Refining a minibinder against a putative Chitinophaga antitoxin

The target is a putative toxin-antitoxin system antitoxin component of the TIGR02293 family, from Chitinophaga; the sequence used may be one domain of it. Its binding site combines a largely hydrophobic helical surface with a loop bearing aromatic and basic side chains. All structures and binding outcomes described here are predicted, and none is measured.

Target sequence: MMSAKAKRTGPAAPRKSTPAAHSQSSQDKPAPAAEASGISQAFKDIDLKNNYQLVTKALSGVYADTFIKFVDLANISRNDLAAAMNISAKTIKNKLADKAPLDPNQGEHLLKIIALFEMGEQVFGGLEGFKRWLERPFFGKARKPEDFIRTTGGVDLIMDELKRLAYGDAI

Starting minibinder, 71 residues: MEDEFTDIEESAALNVRMAKLMGETPKDIKEFIKNYLKENSKSYDSFLKRLKEKAKNNPYIEYYYNILMEK

Computed backbone of the complex, before any changes:
Amino acid sequence: MMSAKAKRTGPAAPRKSTPAAHSQSSQDKPAPAAEASGISQAFKDIDLKNNYQLVTKALSGVYADTFIKFVDLANISRNDLAAAMNISAKTIKNKLADKAPLDPNQGEHLLKIIALFEMGEQVFGGLEGFKRWLERPFFGKARKPEDFIRTTGGVDLIMDELKRLAYGDAI
Amino acid sequence: MEDEFTDIEESAALNVRMAKLMGETPKDIKEFIKNYLKENSKSYDSFLKRLKEKAKNNPYIEYYYNILMEK
């Protein structure tokens, strides 16, 4: 159990200064397009790129409020996300009303999907392009990229490819 | 216009890799990518050139390019 003394105040740490770790004094760029930063901003209290923190958060308890927050932010169907996570909509409703955490595997799955959307937003420069890619069947197949998010392993497969593209774009 | 081209390129690159993971042959992957780009009014040759240029500075993208160049 995390001693979550409500210590969400990453006071200025994530906003404080430029990532001068590159030492070449990356110029202070204006904030990215608001659409591109929506997921990152809404979930900045979790380092979505740190798998240890995702697992630890899932073990500590991911609450149904996180599910609701994400579907509203990403403008996706609650039923579709619940189906992808193998959870009934009623289970989400009950967890929300009872203020009970999701099962650890479900919480991890949700956090990984959120992380996937954050990376997809970065790669595509917005959620709409990423969402269109998820929904379009692969050429000559009935399978869609979004079918893979039904398992954490499938999410990891897509995440690995998004990271490859994001790393190249950053170079 | 360049932004749309970028989104189509990102999708095409992801589809190259995903098709490879699903066990498609390089020949079928090339065909899929050509059809995808044609449906979106984009040139395969332009995509390939851009992918090659990106591959010079990104070994991960070089992998995608090599899949399309595999005999």
């Amino acid at each position: 159990m995390m001693s979550a003394k409500a210590k969400r105040t990453g006071p200025a740490a994530p906003r404080k200064s430029t990532p001068a770790a590159h030492s070449q004094s990356s110029q202070d760029k204006p904030a990215p397009a608001a659409e591109a930063s929506g997921i990152s901003q809404a979930f900045k209290d979790i380092d979505l790129k740190n798998n240890y923190q995702l697992v630890t958060k899932a073990l500590s308890g991911v609450y149904a409020d996180t599910f609701i927050k994400f579907v509203d932010l990403a403008n996706i169907s609650r039923n579709d996300l619940a189906a992808a996570m193998n959870i009934s909509a009623k289970t989400i409703k009950n967890k929300l009303a009872d203020k009970a955490p999701l099962d650890p595997n479900q919480g991890e799955h949700l956090l990984k999907i959120i992380a996937l959307f954050e990376m997809g937003e970065q790669v595509f420069g917005g959620l709409e392009g990423f969402k269109r890619w998820l929904e379009r069947p692969f050429f000559g197949k009935a399978r869609k990229p979004e079918d893979f998010i039904r398992t954490t392993g499938g999410v990891d497969l897509i995440m690995d490819e998004l990271k490859r593209l994001a790393y190249g774009d950053a170079i | 216009m360049e932004d749309e081209f970028t989104d189509i390129e990102e999708s095409a690159a992801l589809n190259v890799r995903m098709a490879k993971l699903m066990g498609e042959t390089p020949k079928d992957i090339k065909e899929f990518i050509k059809n995808y780009l044609k449906e979106n009014s984009k040139s395969y040759d332009s995509f390939l050139k851009r992918l090659k240029e990106k591959a010079k500075n990104n070994p991960y993208i070089e992998y995608y390019y090599n899949i399309l160049m595999e005999k």

At the outset, binder helix 1 sets Leu14 among target Phe124, Trp133, Glu161, Leu162 and Leu165. Binder Ser11 and Asn15 meet target Trp133, and binder Arg17 pairs with target Glu161. Helix 2 lies against the target loop at Arg136 and Phe139, while helix 4 reaches target Arg164 and Leu165. Residues numbered above 100 always belong to the target. Every swap is made in the binder, starting from the baseline, the best design so far.

1. The Met1→Ser, Ala19→Leu mutant, set against the starting design, is predicted to be a stronger binder. Position 1 makes no lasting contact with either side chain. Leu19, however, reaches target Phe138, which alanine did not, and binder Met18 gains contact with Trp133. Added hydrophobic packing is a plausible cause, though the swaps are not tested separately. Both enter the baseline.

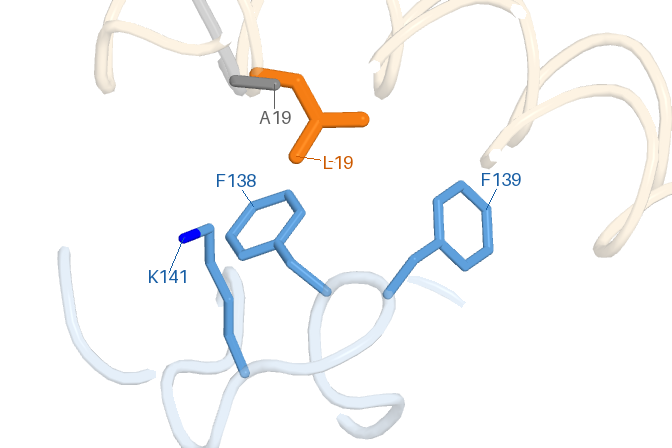
Ala19→Leu near target Phe138, Phe139 and Lys141, with the old side chain gray, the new one orange and target residues blue. Dashes in these pictures mark polar contacts in a single prediction; a bond that most other predictions lack is treated as absent in the text.

2. If the binder undergoes Ser11→Asn and Tyr60→Trp, its complex is expected to form less readily. Asn11 adds a hydrogen bond to target Trp133, and Trp60 adds one to the backbone of Gly168. But the binder shifts, losing the Asn15 bond to Trp133 and the Leu19 contact with Phe138. The new bonds apparently do not repay these losses, and the baseline stands.

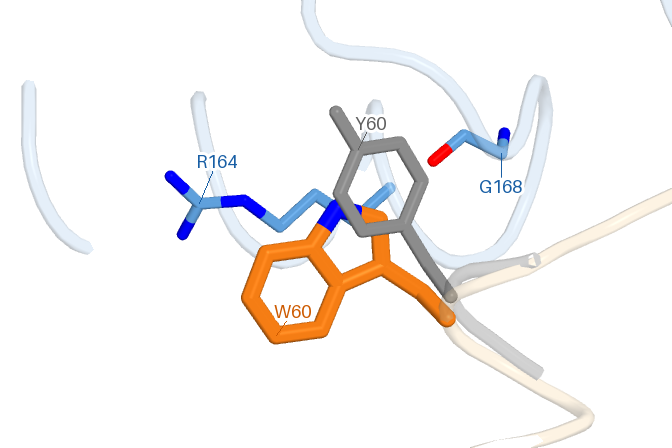
Tyr60→Trp near target Arg164 and Gly168, with the old binder overlaid on the new pose.

3. Modeled next are Leu14→Met and Tyr60→Arg, which together appear to impair binding severely. The mutant has no reliable placement, so only the old contacts offer clues. Methionine may fit the hydrophobic cluster less well than leucine, and arginine would put a positive charge where tyrosine lay against target Arg164. Neither swap is kept.

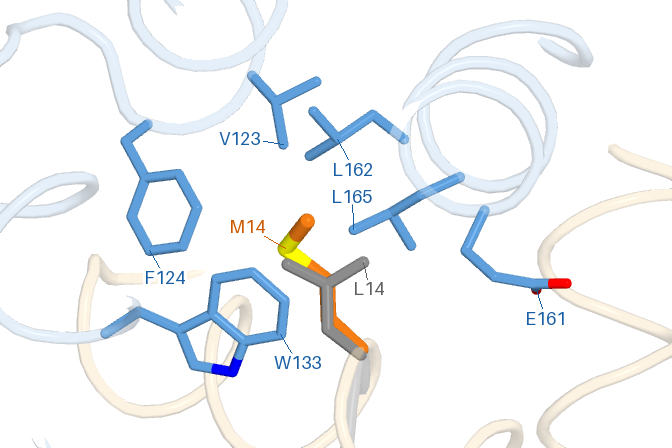
Leu14→Met overlaid on the earlier pose, among target residues including Phe124, Trp133, Leu162 and Leu165.

4. With Leu19→Arg engineered into the binder, the target is predicted to find it a far looser partner. Leucine rested against target Phe138, whereas the arginine mutant yields no convincing complex. A long, charged side chain probably suits this spot poorly, especially with target Lys141 nearby. Leu19 stays.

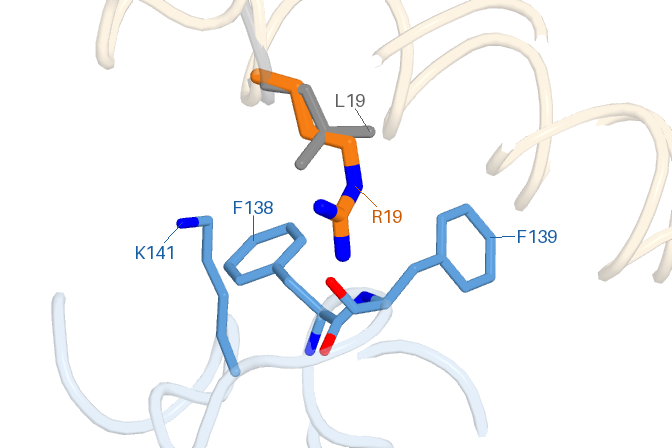
Leu19→Arg overlaid on the earlier pose, near target Phe138, Phe139 and Lys141.

5. The Glu10→Leu, Leu14→Trp mutant is computed to be a much weaker binder than the baseline. Glu10 had touched target Phe124, and Leu14 had filled the adjoining hydrophobic cluster. The new arrangement is uncertain. Tryptophan may be too bulky for the leucine's place, but either swap could be responsible, and both are dropped.

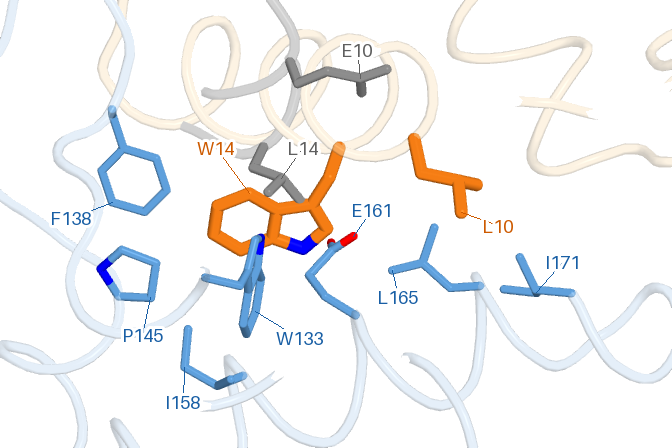
Leu14→Trp and Glu10→Leu, with target residues including Trp133, Phe138, Glu161 and Leu165.

6. After Tyr36→Ala and Tyr64→Leu, the complex is predicted to form less readily. Position 36 trades target Arg136 for Phe139, while position 64 loses its hydrogen bond to Glu161 and its contact with Leu165. The binder moves, with helix 1 gaining contacts at Phe139 and giving up others at Phe124 and Arg132. One or both tyrosines may help set its orientation, and the baseline retains them.

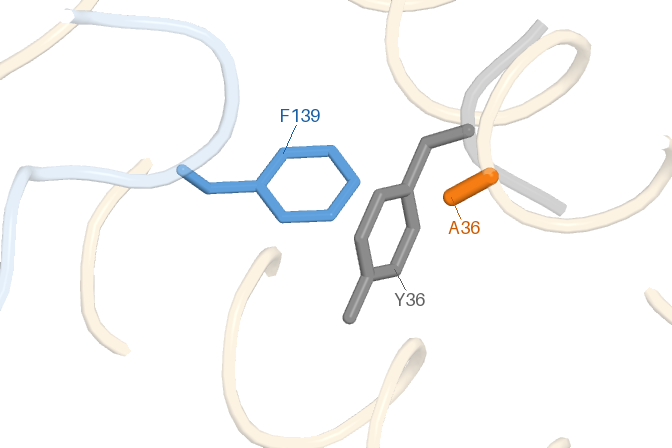
Tyr36→Ala near target Phe139, with the old binder overlaid on the new pose.

7. The swaps modeled here, Leu19→Met and Glu24→Met, appear to weaken binding greatly. No dependable structure of the complex emerges. Methionine cannot reproduce the salt bridge from Glu24 to target Lys141, and at position 19 it may meet Phe138 less snugly than leucine does. The baseline is unchanged.

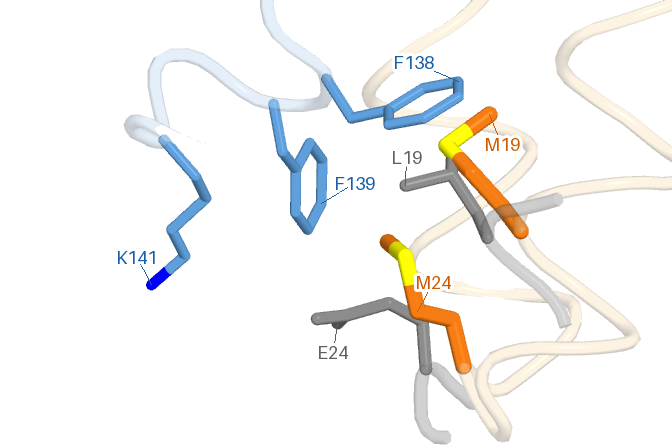
Leu19→Met and Glu24→Met, with target Phe138, Phe139 and Lys141.

8. If Asn40→Asp is built into the binder, the target is expected to find it a tighter partner. Asn40, on helix 2, only grazed target Arg136; aspartate, nearly the same shape but negatively charged, forms a salt bridge with it. Binder Tyr36 also gains a backbone hydrogen bond to that arginine. Charge complementarity is the likely explanation, and Asp40 joins the baseline.

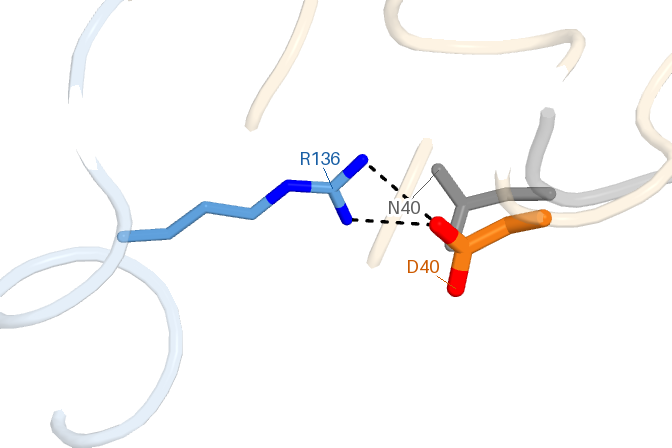
Asn40→Asp beside target Arg136.

9. Compared with this baseline, the Ser11→Gly mutant is predicted to bind far more weakly. Serine sat against target Trp133, and without it the binder cannot be placed with confidence. Glycine removes the contacting side chain and may also loosen helix 1 through its flexible backbone. Ser11 remains.

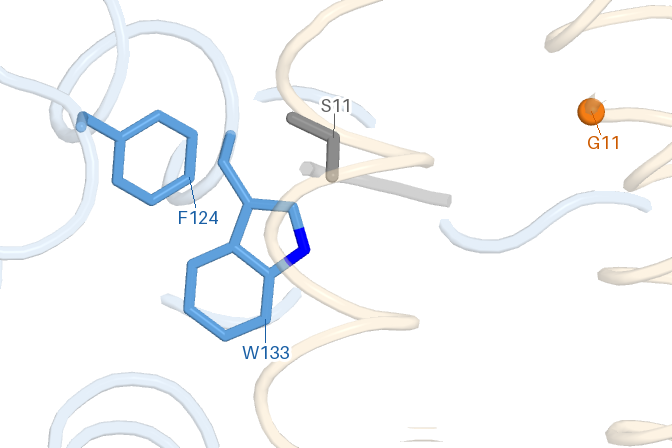
Ser11→Gly overlaid on the earlier pose, near target Phe124 and Trp133.

10. If the binder takes on Leu19→Asp and Glu24→Asp, its complex is expected to form much less readily. The bound geometry is unresolved. Asp19 would bring a charge to the nonpolar contact with target Phe138, while Asp24 keeps its charge but has less reach toward Lys141. Neither is carried forward.

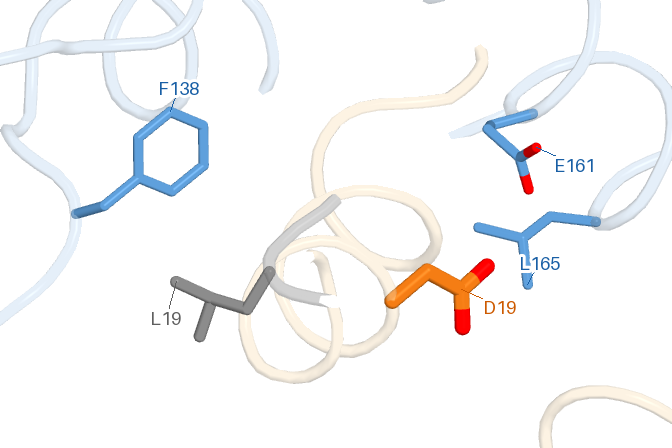
Leu19→Asp overlaid on the earlier pose, with target Phe138, Glu161 and Leu165.

11. Modeled alone, Glu10→Val appears to impair binding sharply. Glutamate lay against target Val123 and Phe124, but a more hydrophobic replacement gives no trustworthy complex. Short, β-branched valine may lack the necessary reach, and it is less favorable in a helix. Glu10 is retained.

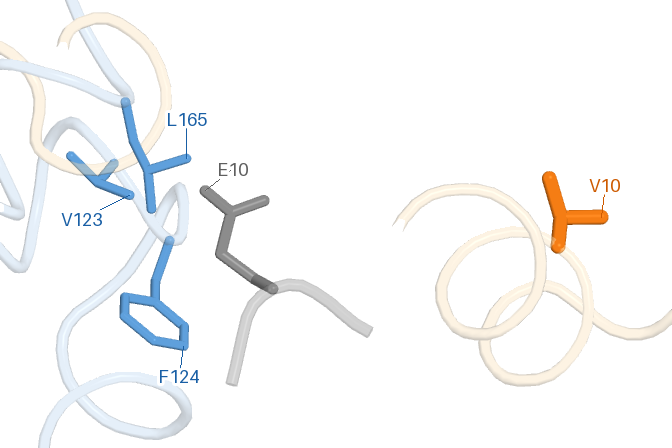
Glu10→Val overlaid on the earlier pose, near target Val123, Phe124 and Leu165.

12. With Tyr36→Lys, the target is predicted to find the binder a looser partner. Tyrosine lay along target Arg136; lysine touches Phe139 and brings a like charge close to that arginine. Repulsion may drive the accompanying shift, which breaks the Glu39 salt bridge to Arg136 and the Asn15 bond to Trp133. The baseline keeps tyrosine.

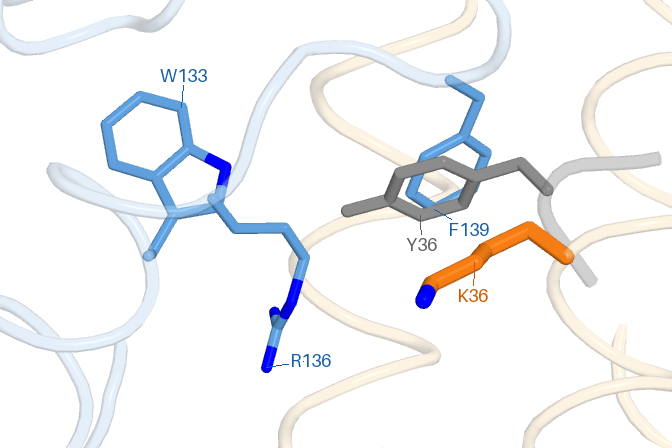
Tyr36→Lys with target Trp133, Arg136 and Phe139.

13. The Asp7→Ser, Arg17→His mutant, set against the baseline, is computed to be a much stronger binder. Ser7 gives up a salt bridge to target Arg132 and only brushes the surface. His17 replaces the salt bridge to Glu161 with a hydrogen bond and removes a positive charge from beside Arg164. Binder Asn58 and Pro59 also gain contact with Tyr167. Relief of repulsion may outweigh the lost ion pairs, although neither swap can be credited alone. Both pass into the baseline.

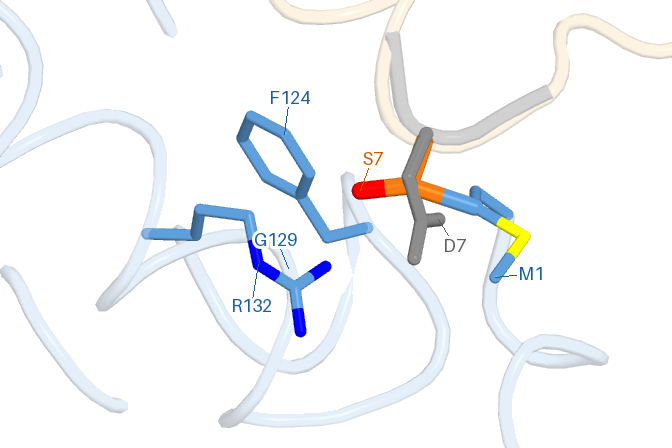
Asp7→Ser with the target's Met1, Phe124, Gly129 and Arg132.

14. Following Phe5→Met and Asn15→Leu, the complex is predicted to form far less readily. Position 5 makes only glancing contact with target Leu165 in either form. Leu15 touches Trp133 and Phe138, but its side chain cannot make asparagine's hydrogen bond to Trp133. That loss is a reasonable suspect, even though the backbone of binder Ser11 picks up a bond to the same tryptophan. The pair is discarded.

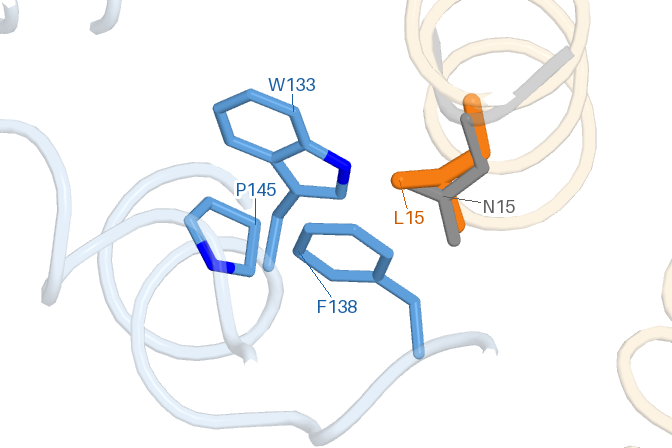
Asn15→Leu with target Trp133, Phe138 and Pro145.

15. The swap modeled in this case is His17→Asp, and it appears to impair binding greatly. Histidine's hydrogen bond and packing with target Glu161 disappear, the binder shifts, and aspartate finds no steady partner. Repulsion between the carboxylates is the probable cause. His17 stays.

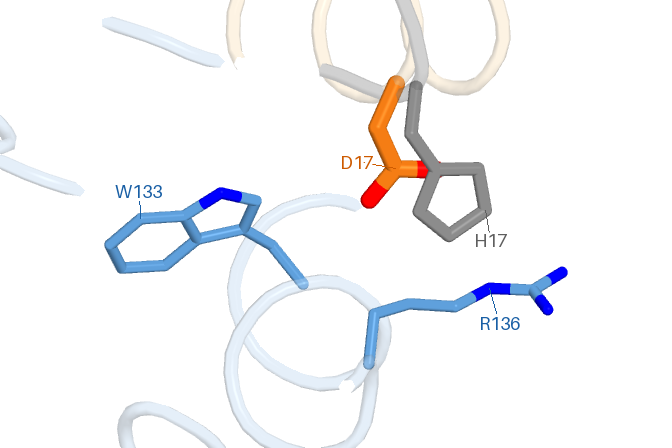
His17→Asp with target Trp133 and Arg136, the old binder overlaid on the new pose.

16. If Glu53→Ile is introduced, the target is expected to find the binder a much looser partner. This helix 3 position has no stable target contact before or after, yet the binder moves, losing links to Phe124 and Arg136. The contacts do not explain why, and the swap is not kept.

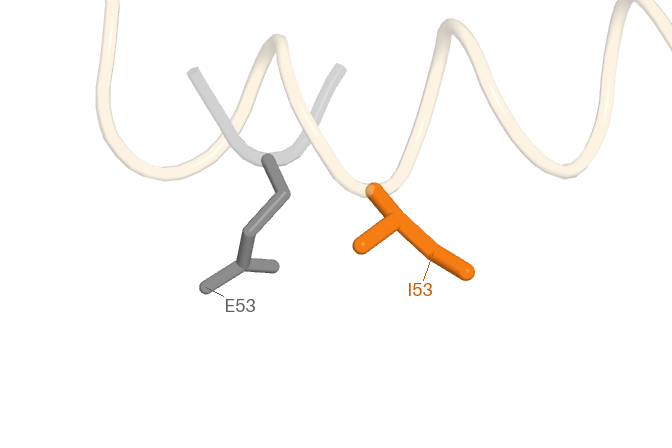
Glu53→Ile, with no target residue near enough to be drawn.

17. The Leu14→Tyr, Tyr36→Gln mutant is predicted to be a far weaker binder than the baseline. Its position on the target is uncertain. Tyrosine may crowd the cluster around target Phe124 and Trp133, while glutamine removes the ring that lay against Arg136. The baseline stands.

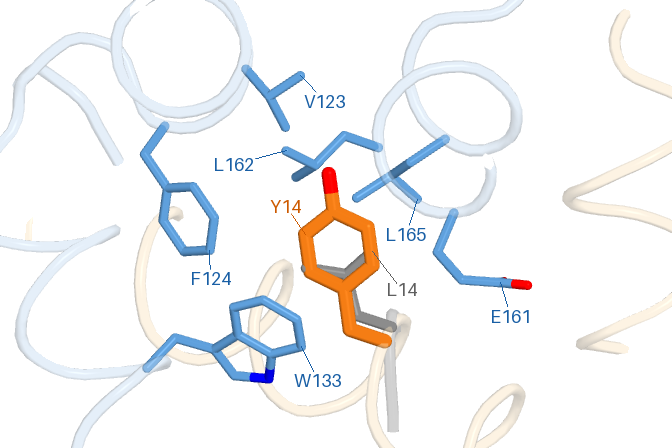
Leu14→Tyr overlaid on the earlier pose, among target residues including Phe124, Trp133, Leu162 and Leu165.

The best design overall is mutant 13, which carries Met1→Ser, Asp7→Ser, Arg17→His, Ala19→Leu and Asn40→Asp. Its interface is modeled with confidence, and it is predicted to bind far better than the starting design.

Final sequence: SEDEFTSIEESAALNVHMLKLMGETPKDIKEFIKNYLKEDSKSYDSFLKRLKEKAKNNPYIEYYYNILMEK

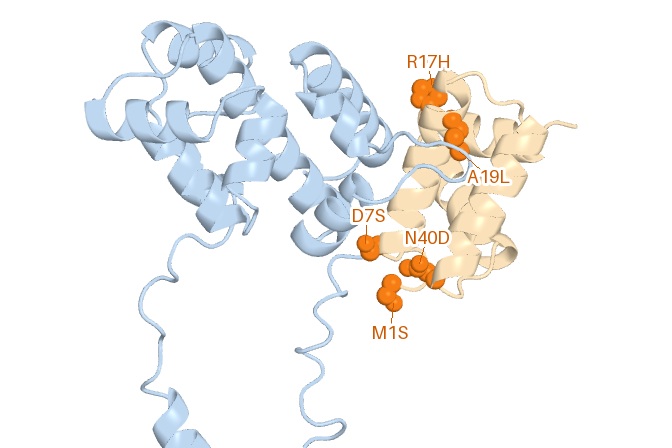
The final complex, with the target pale blue, the binder pale orange and side chains that differ from the start as orange spheres.

The predictions favor a binder whose first helix fits closely against the target's aromatic surface. Leucine is preferred at position 14, among Phe124, Trp133, Leu162 and Leu165, and at 19, where it joins Met18 and Met22 on Phe138. Polar residues matter here too: Glu10 against Phe124, Ser11 against Trp133, and Asn15 hydrogen-bonded to that tryptophan. At position 17, the favored residue is histidine, which can bond to Glu161 without placing a full positive charge beside Arg164. The preferences at 14 and 15, and for histidine over arginine, rest on paired swaps and are less certain.

Along the target's basic loop, the predictions favor tyrosine at 36 and aspartate at 40, which join Glu39 around Arg136, while Glu24 pairs with Lys141. They argue against like charges near Arg136 or Glu161, charged residues at 19, bulky rings at 14, glycine at 11 and valine at 10. They also disfavor isoleucine at 53, so a position away from the interface cannot be assumed free to change.